# Shaping an antibody interface on ferrous iron transport protein A

The target is a bacterial ferrous iron transport protein A: MTQPEITLDQIRSGRTVRVVRIAGGWGIQQRLNQLGIHPADRIEVLRNGILGGPVLIRTHGIDMALGRGMARHVAVTADASKSGKPEADV

The starting binder is an antibody Fv: VH: EVKLQESGPSLVKPSQTLSLTCSVTGDTSSIERLSWIRQFPGNRLEYMGFVSKSGKTFYNPSLKSRISITRDTSKNQYYLDLNSVTTEDTAVYYCANGSLSYWGQGTTVTVSS VL: DIELTQSPATLSVTPGNSVSISCRASQSLDQPGVVAPLFWYQQKSHESPRLLIKYVYILESGIPSRFSGSGSGTDFTLSINSVETEDLAVYFCQQSRQLPYTFGGGTKLEIK

Predicted structure:
């Protein structure tokens, strides 16, 4: 039985999640791959704005401001782990 | 919170090596990269380079042959060495985290005979 | 290196008026799916730079809402609505699109 997946744009600030899969067409998958976002990656959500702004994330020691349209294509495991200390390392 | 503080000599003679220390206190584990930036008289800022937790470095090509950035993990200290200085290396030197959101107070270094 | 050119170099303003500071990059800072890594800093006399705005338009925590940012590609703007006397400072843009990171030459805001 398949449950609805949670996507990166739905993850609150300070949470760390793991990428389960990348949804979407060829172009979306290529762009996320070029950004270094792959299945099994851990992603720390540094800031997720309430009003639909970009999602600030950290992965592989690199920070980026990921557009919400792109973030909706990143299916993640809802992990109870949190970080209350956003630290950006570009 | 994390705090950054630069220390070292305020006067260095031409041709010597400038050596500075950045001391990190507070949440030291949150530093993924430690960066050095300098500010010349007249306000121009120059990014010098970084060292990461894993020991990976980047040096601005303008400084590559003269610069070394290192860390001592047991002391939560980071070091800048700049060889063969001239009066053009006179600046305020800052350490900062990788995103440049936390800066030290800066330390003024004058290169003069 | 990506060169950042700020204009004007100096700006004088009466408190309560609004100002804009321009930052132009020598090449586009855009990247598909992400917001351009363009940042704005404020530096008051005898202080280190203070981060104001991240990723073009995202205010750093604790920064007054009279500060805002906009732009894309090569052209970016810092706006200060209703300038206050405490805003006397030099303002810098900074890019993290590629190493080495670079800063604009600064804009000195003077209060009349």
């Amino acid at each position: 039985m398949t449950q609805p997946e949670i996507t990166l744009d739905q993850i609150r600030s300070g949470r760390t999640v793991r990428v389960v899969r990348i949804a979407g067409g060829w172009g979306i998958q290529q762009r996320l791959n070029q950004l270094g976002i792959h299945p099994a990656d851990r992603i720390e959500v540094l800031r997720n704005g309430i009003l639909g702004g970009p999602v600030l994330i950290r992965t592989h020691g690199i920070d980026m401001a990921l557009g919400r349209g792109m973030a909706r294509h990143v299916a993640v495991t809802a992990d109870a782990s949190k970080s209350g200390k956003p630290e950006a390392d570009v | 919170e994390v705090k950054l503080q630069e220390s070292g000599p305020s006067l260095v003679k031409p041709s010597q090596t400038l050596s500075l220390t950045c001391s990190v206190t507070g949440d030291t584990s949150s530093i993924e990269r430690l960066s050095w930036i300098r500010q010349f008289p007249g306000n121009r800022l120059e990014y010098m380079g970084f060292v990461s937790k894993s020991g990976k470095t980047f040096y601005n090509p303008s400084l590559k042959s003269r610069i070394s950035i290192t860390r001592d993990t047991s002391k939560n200290q980071y070091y800048l060495d700049l060889n063969s200085v001239t009066t053009e290396d006179t600046a305020v030197y800052y350490c900062a985290n990788g995103s440049l959101s936390y800066w030290g107070q800066g330390t003024t270094v004058t290169v003069s005979s | 290196d990506i060169e950042l050119t700020q204009s004007p170099a100096t700006l004088s303003v009466t408190p309560g008026n609004s100002v804009s500071i321009s930052c132009r990059a020598s090449q586009s800072l855009d990247q598909p799916g992400v917001v351009a890594p363009l940042f704005w800093y404020q530096q008051k006399s005898h202080e280190s730079p203070r981060l104001l705005i991240k990723y073009v338009y995202i205010l750093e925590s604790g920064i007054p809402s009279r500060f805002s940012g906009s732009g894309s590609g090569t052209d970016f703007t810092l706006s200060i609505n209703s300038v206050e006397t405490e805003d006397l400072a030099v303002y810098f843009c900074q890019q993290s699109r590629q190493l080495p990171y670079t800063f604009g030459g600064g804009t000195k805001l003077e209060i009349k």

The site centers on the target's strands around Leu56 and Ile62 to Leu66, flanked by loop residues Pro54 and Gly67 and helix residues Arg31 and Leu35. The binder's CDR-L1 and CDR-L2 loops make most of the initial contacts. Numbering is sequential along each chain, and binder residues are labeled VH or VL.

Every structure and binding outcome here is a computer prediction, with nothing measured.

## The rim of the site and CDR-L2

Round 1 pairs VH R33K with VL L59F. VH Arg33 forms a salt bridge with the target's Asp89, while VL Leu59 grazes its Arg47. Think of the pair as a predicted downgrade to binding. The variant has no reliable pose, so the start remains the running best. Lysine keeps the charge but lacks arginine's broad hydrogen-bonding head, and phenylalanine adds bulk; either could matter.

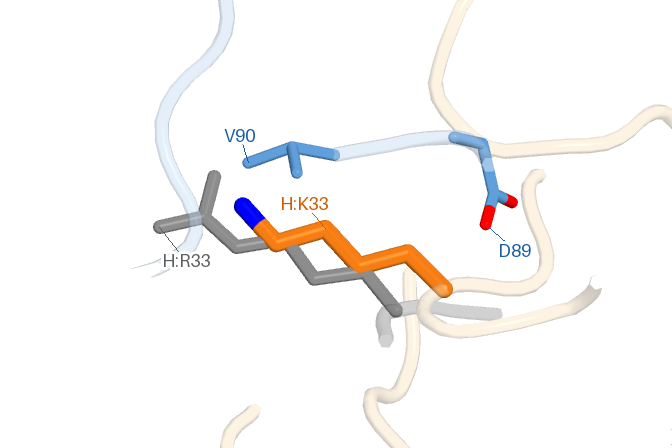
VH R33K near the target's Asp89 and Val90, with the old side chain gray, the new one orange and target residues blue. Each close-up shows one of several predicted models, with close polar atoms joined by dashes; some don't hold up in repeat predictions, and the text doesn't count them.

Round 2 tries VL I58L, where isoleucine rests against the target's Pro54. The sequence containing it is predicted to bind more tightly, and becomes the running best. Leucine keeps that contact and also reaches the target's Leu56, while VL Pro32 gains a backbone hydrogen bond to the target's Arg31. Moving the branch farther from the backbone may suit this nonpolar patch.

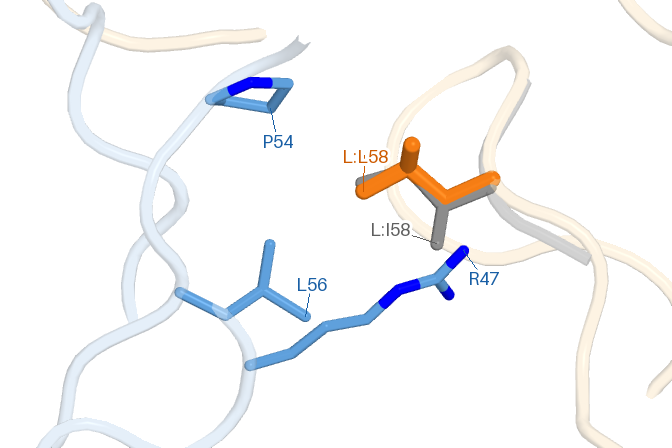
VL I58L with the target's Arg47, Pro54 and Leu56.

## CDR-H3 and CDR-L1

Round 3 makes VH S99T at a serine that just brushes the target's Asp63. The variant's predicted affinity is far lower than that of the running best, and it is dropped. No dependable pose emerges. The extra methyl group may crowd the loop, though such slight contact hardly explains so large a loss.

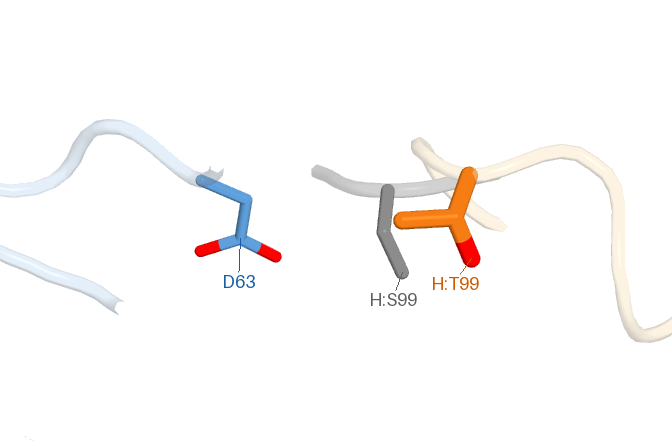
VH S99T beside the target's Asp63.

Round 4 tests VL V35L. The valine sits against the target's Pro54 and Ala65 and shares a backbone hydrogen bond with Ala65. With this change, affinity is expected to fall sharply, so valine stays. The model cannot place the variant with confidence. A longer side chain plausibly pushes the paired backbones apart.

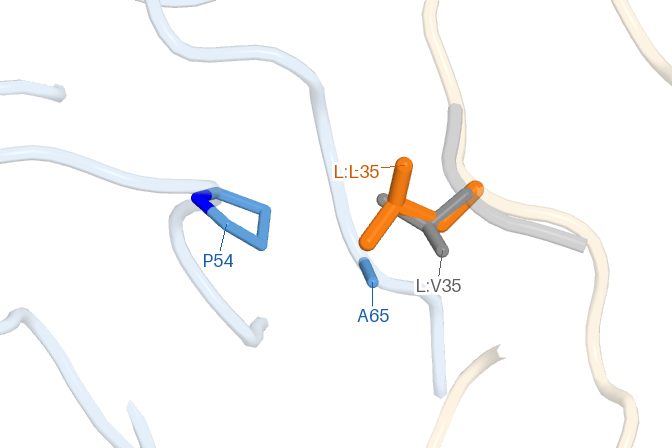
VL V35L with the target's Pro54 and Ala65.

Round 5 brings VL Q31Y, replacing a glutamine in light contact with the target's Arg31 and Leu35. Applied to the running best, it strongly disfavors predicted binding and is discarded. The pose becomes uncertain, perhaps because a rigid ring cannot fit beside the helix as flexible glutamine does.

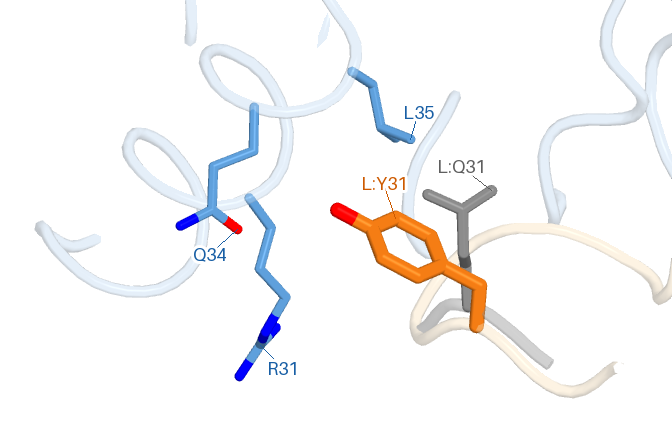
VL Q31Y near the target's Arg31, Gln34 and Leu35.

## CDR-H2 and the backbone pairing

Round 6 makes VH K56R, at a lysine with no lasting target contact. Think of it as an upgrade to modelled binding, and the new running best. Arginine finds no stable partner either, so the contacts leave this gain unexplained.

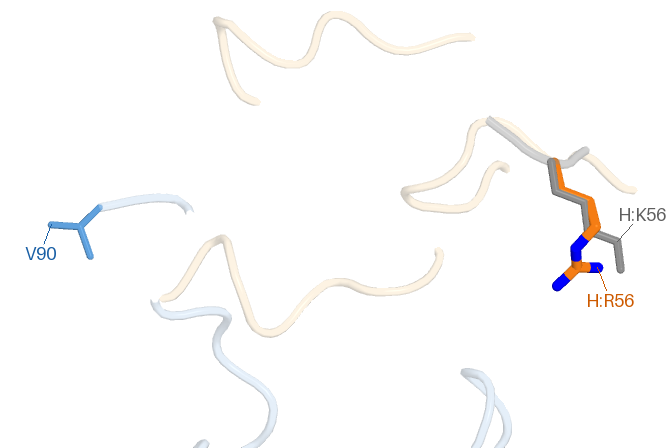
VH K56R with the target's Val90.

Round 7 combines VL G33D and VL V34P. The glycine hydrogen-bonds backbone to backbone with the target's Gly67, and the valine nestles against its Leu35, Met64, Ala65 and Leu66. The sequence containing both is predicted to bind far more loosely and is set aside. It has no trustworthy pose. Aspartate adds bulk and charge while proline constrains the backbone, so either could upset the pairing.

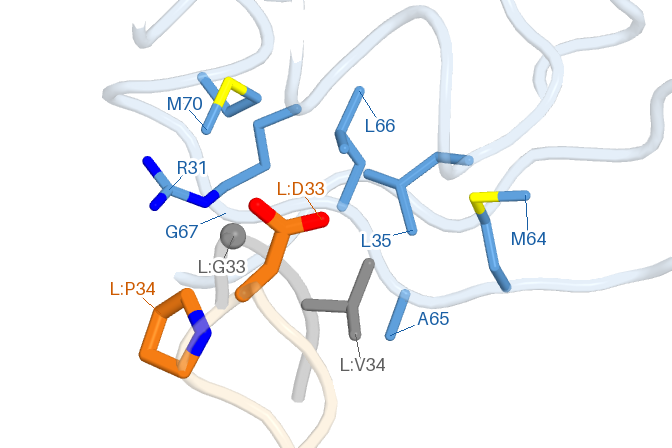
VL G33D and V34P, laid onto the earlier design's pose, with target residues including Leu35, Ala65, Leu66 and Gly67.

## Around the target's Ile62 and Arg47

Round 8 joins VH R33Y to VL K54R. VH Arg33 now only skims the target's Gly61 and Ile62, and the framework residue VL Lys54 lies near the like-charged target Arg47. The variant's computed affinity is much lower than the running best's, and neither change is kept. With no clear pose, the cause is open: tyrosine may be too bulky, or arginine may worsen the repulsion.

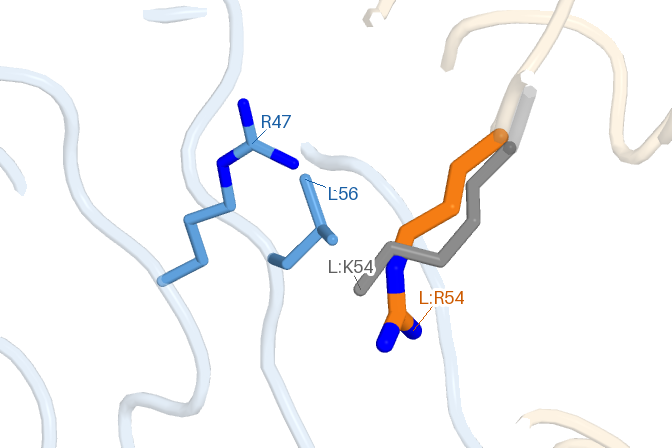
VL K54R near the target's Arg47 and Leu56.

Round 9 tries VL G33L with VL L59I. Both old residues hydrogen-bond through their backbones, the glycine to the target's Gly67 and the leucine to its Arg47. Affinity is predicted to drop steeply, and the running best stands. Again the pose is unresolved. Both replacements of VL Gly33 fare badly, suggesting little room for a side chain, but each comes with a second change.

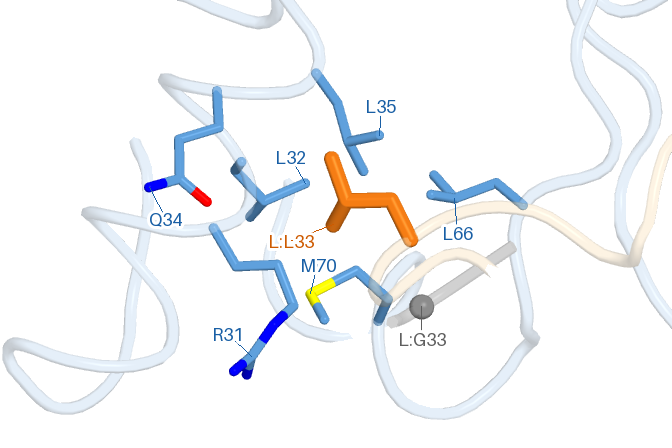
VL G33L, laid onto the earlier design's pose, with target residues including Arg31, Leu35, Leu66 and Met70.

Round 10 pairs VL Y55F with VL L59S. The tyrosine lies across the target's Leu56, Met64 and Ala65, and the leucine's backbone bonds to its Arg47. Applied to the running best, the pair favors predicted binding and is carried forward. Phenylalanine keeps the ring's contacts and adds the target's Asp63, while serine preserves the backbone bond. VH Arg33 also settles against the target's Ile62, and VH Ser99 against its Asp63. Losing the hydroxyl may let the ring sit closer, though this round cannot separate the changes.

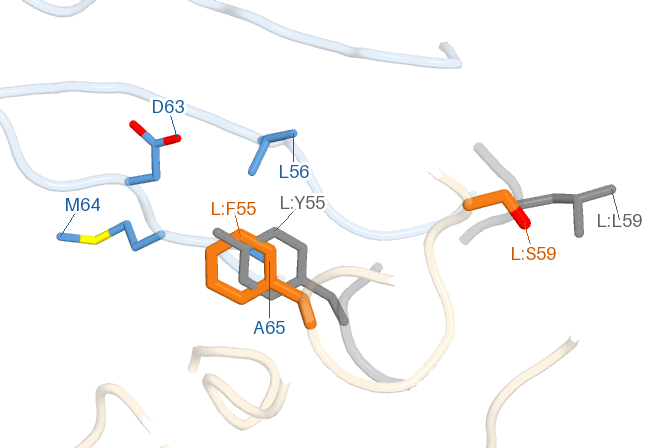
VL Y55F and L59S, with the target's Leu56, Asp63, Met64 and Ala65.

Round 11 combines VH R33I and VH S52R. The arginine leans on the target's Ile62, and the serine has no consistent contact. Think of the pair as a predicted upgrade, which becomes the running best. VH Ile33 touches the target's Gly61 and Ile62, and VH Arg52 hydrogen-bonds to the backbone of its His60. A compact nonpolar group seems suited to Ile62, and arginine has the reach to find the loop, but the credit cannot be divided.

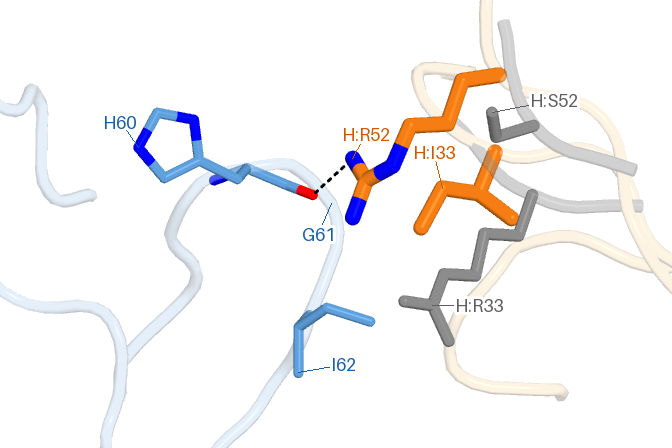
VH R33I and S52R with the target's His60, Gly61 and Ile62.

Round 12 makes the reversal VL S59L, at the serine whose backbone bonds to the target's Arg47. The sequence containing it is predicted to bind about as tightly, and serine stays. Leucine makes the same bond, which needs no particular side chain. This hints that VL Y55F supplied the gain in round 10.

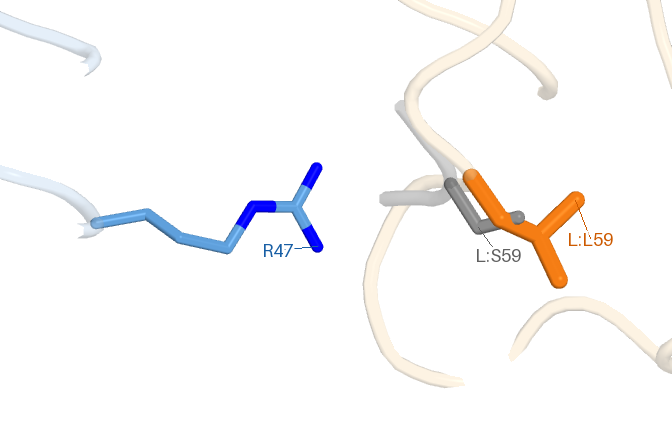
VL S59L beside the target's Arg47.

## The strand face and its neighbors

Round 13 tests VL P32E with VL F55L. The proline rests on the target's Arg31, and the phenylalanine covers its Leu56, Asp63, Met64 and Ala65. The variant's modelled affinity is far below the running best's, so both originals remain. No convincing pose results. Glutamate could pair with Arg31 but gives up proline's rigidity, and leucine may cover the strands less fully than a ring.

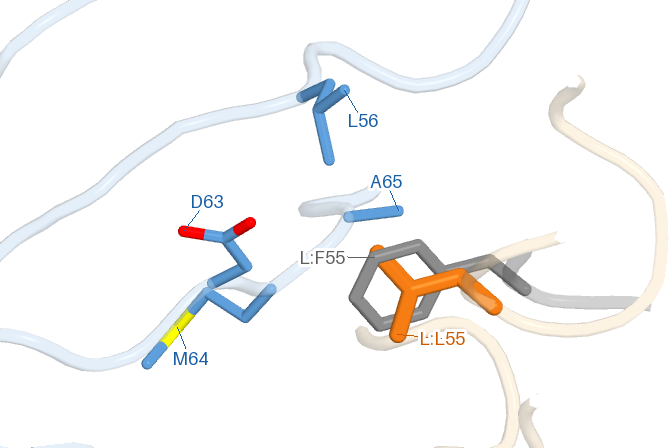
VL F55L with the target's Leu56, Asp63, Met64 and Ala65.

Round 14 tries VL Y57I, where tyrosine lies against the target's Pro54. Affinity is expected to decrease, and tyrosine is retained. Isoleucine holds no regular target contact, and VL Val34 shifts from the target's Ala65 to its Met64. Aromatic rings often stack well on proline, which is probably what isoleucine misses.

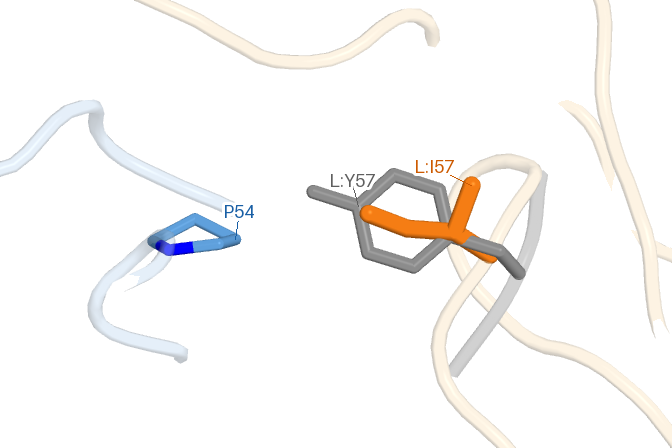
VL Y57I beside the target's Pro54.

Round 15 pairs VL F55H with VL S61V, changing the ring on the strand face and a serine that glances off the target's Arg47. Applied to the running best, the pair disfavors predicted binding and is left behind. Histidine still meets the target's Leu56, Met64 and Ala65 but loses Asp63, and valine makes no persistent contact. A smaller, more polar ring may fit this largely nonpolar surface less well, although valine could contribute too.

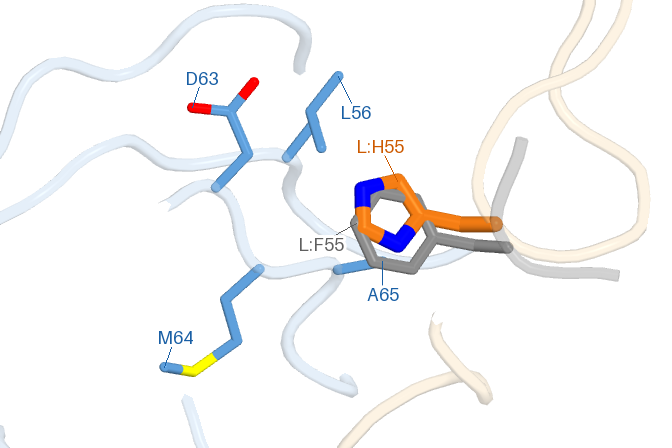
VL F55H with the target's Leu56, Asp63, Met64 and Ala65.

Round 16 combines VH S99G and VL F55L. The serine sits against the target's Asp63, which the phenylalanine also touches as it spans the strands. Think of this as a large predicted downgrade, with neither change adopted. The pose is unreliable. Glycine may loosen CDR-H3, and leucine again removes the flat ring.

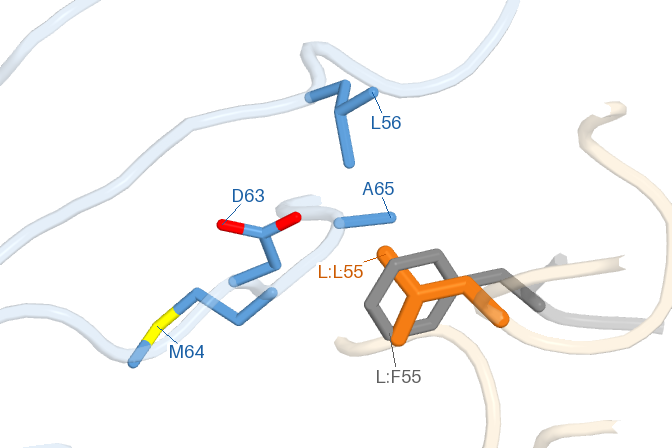
VL F55L, one of this round's changes, with the target's Leu56, Asp63, Met64 and Ala65.

Round 17 joins VH R52K to VL F55I. The arginine bonds to the target's His60 backbone, and the phenylalanine covers the same strand patch. The sequence containing both is predicted to bind much more loosely and is rejected. It lacks a well-defined pose. Shorter lysine may miss His60, and isoleucine may not fill the ring's footprint. Every aliphatic replacement at VL 55 fares badly, though none is tested alone.

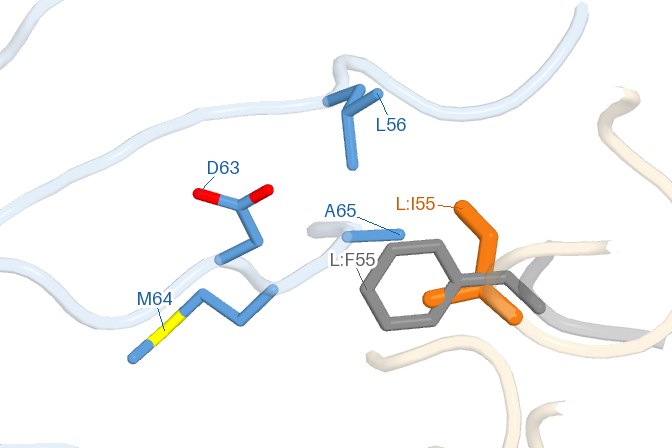
VL F55I with the target's Leu56, Asp63, Met64 and Ala65.

## What the target wants

The overall best is the design from round 11: VH: EVKLQESGPSLVKPSQTLSLTCSVTGDTSSIEILSWIRQFPGNRLEYMGFVRKSGRTFYNPSLKSRISITRDTSKNQYYLDLNSVTTEDTAVYYCANGSLSYWGQGTTVTVSS VL: DIELTQSPATLSVTPGNSVSISCRASQSLDQPGVVAPLFWYQQKSHESPRLLIKFVYLSESGIPSRFSGSGSGTDFTLSINSVETEDLAVYFCQQSRQLPYTFGGGTKLEIK

It carries VH R33I, S52R and K56R with VL Y55F, I58L and L59S. Its predicted binding is far better than the start's, and its interface is modelled with confidence.

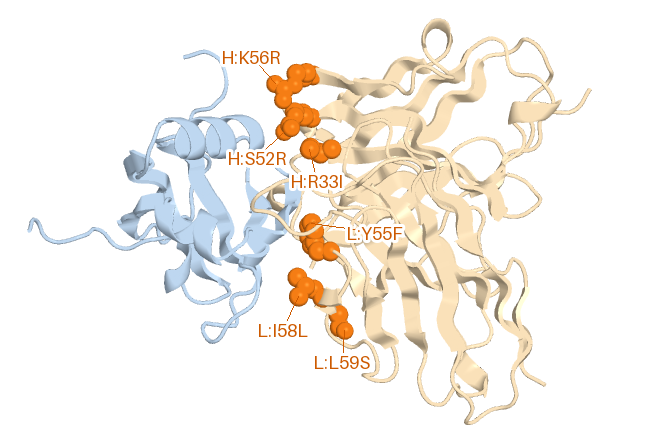
The final complex, with the target pale blue, the binder pale orange and side chains that differ from the start as orange spheres.

The predictions favor a closely fitted CDR-L1, with VL Gly33 and Val35 pairing with the backbone of the target's Gly67 and Ala65, and VL Val34 against its Leu35 and Leu66. In CDR-L2, they favor phenylalanine at VL 55 over the target's Leu56 and Asp63 to Ala65, with VL Tyr57 and Leu58 on its Pro54. VL 59 reaches the target's Arg47 through its backbone and accepts serine or leucine.

In VH, they favor compact Ile33 together with long, hydrogen-bonding Arg52 at the target's His60 to Ile62, and small Ser99 beside its Asp63. VH Arg56 is preferred without an evident contact.

The clearest things to avoid are added bulk at VL 31, VL 35 or VH 99, and trading the ring at VL 57 for isoleucine. On the weaker evidence of paired changes, the predictions also disfavor altering VL 32 to 34 or putting an aliphatic side chain or histidine at VL 55.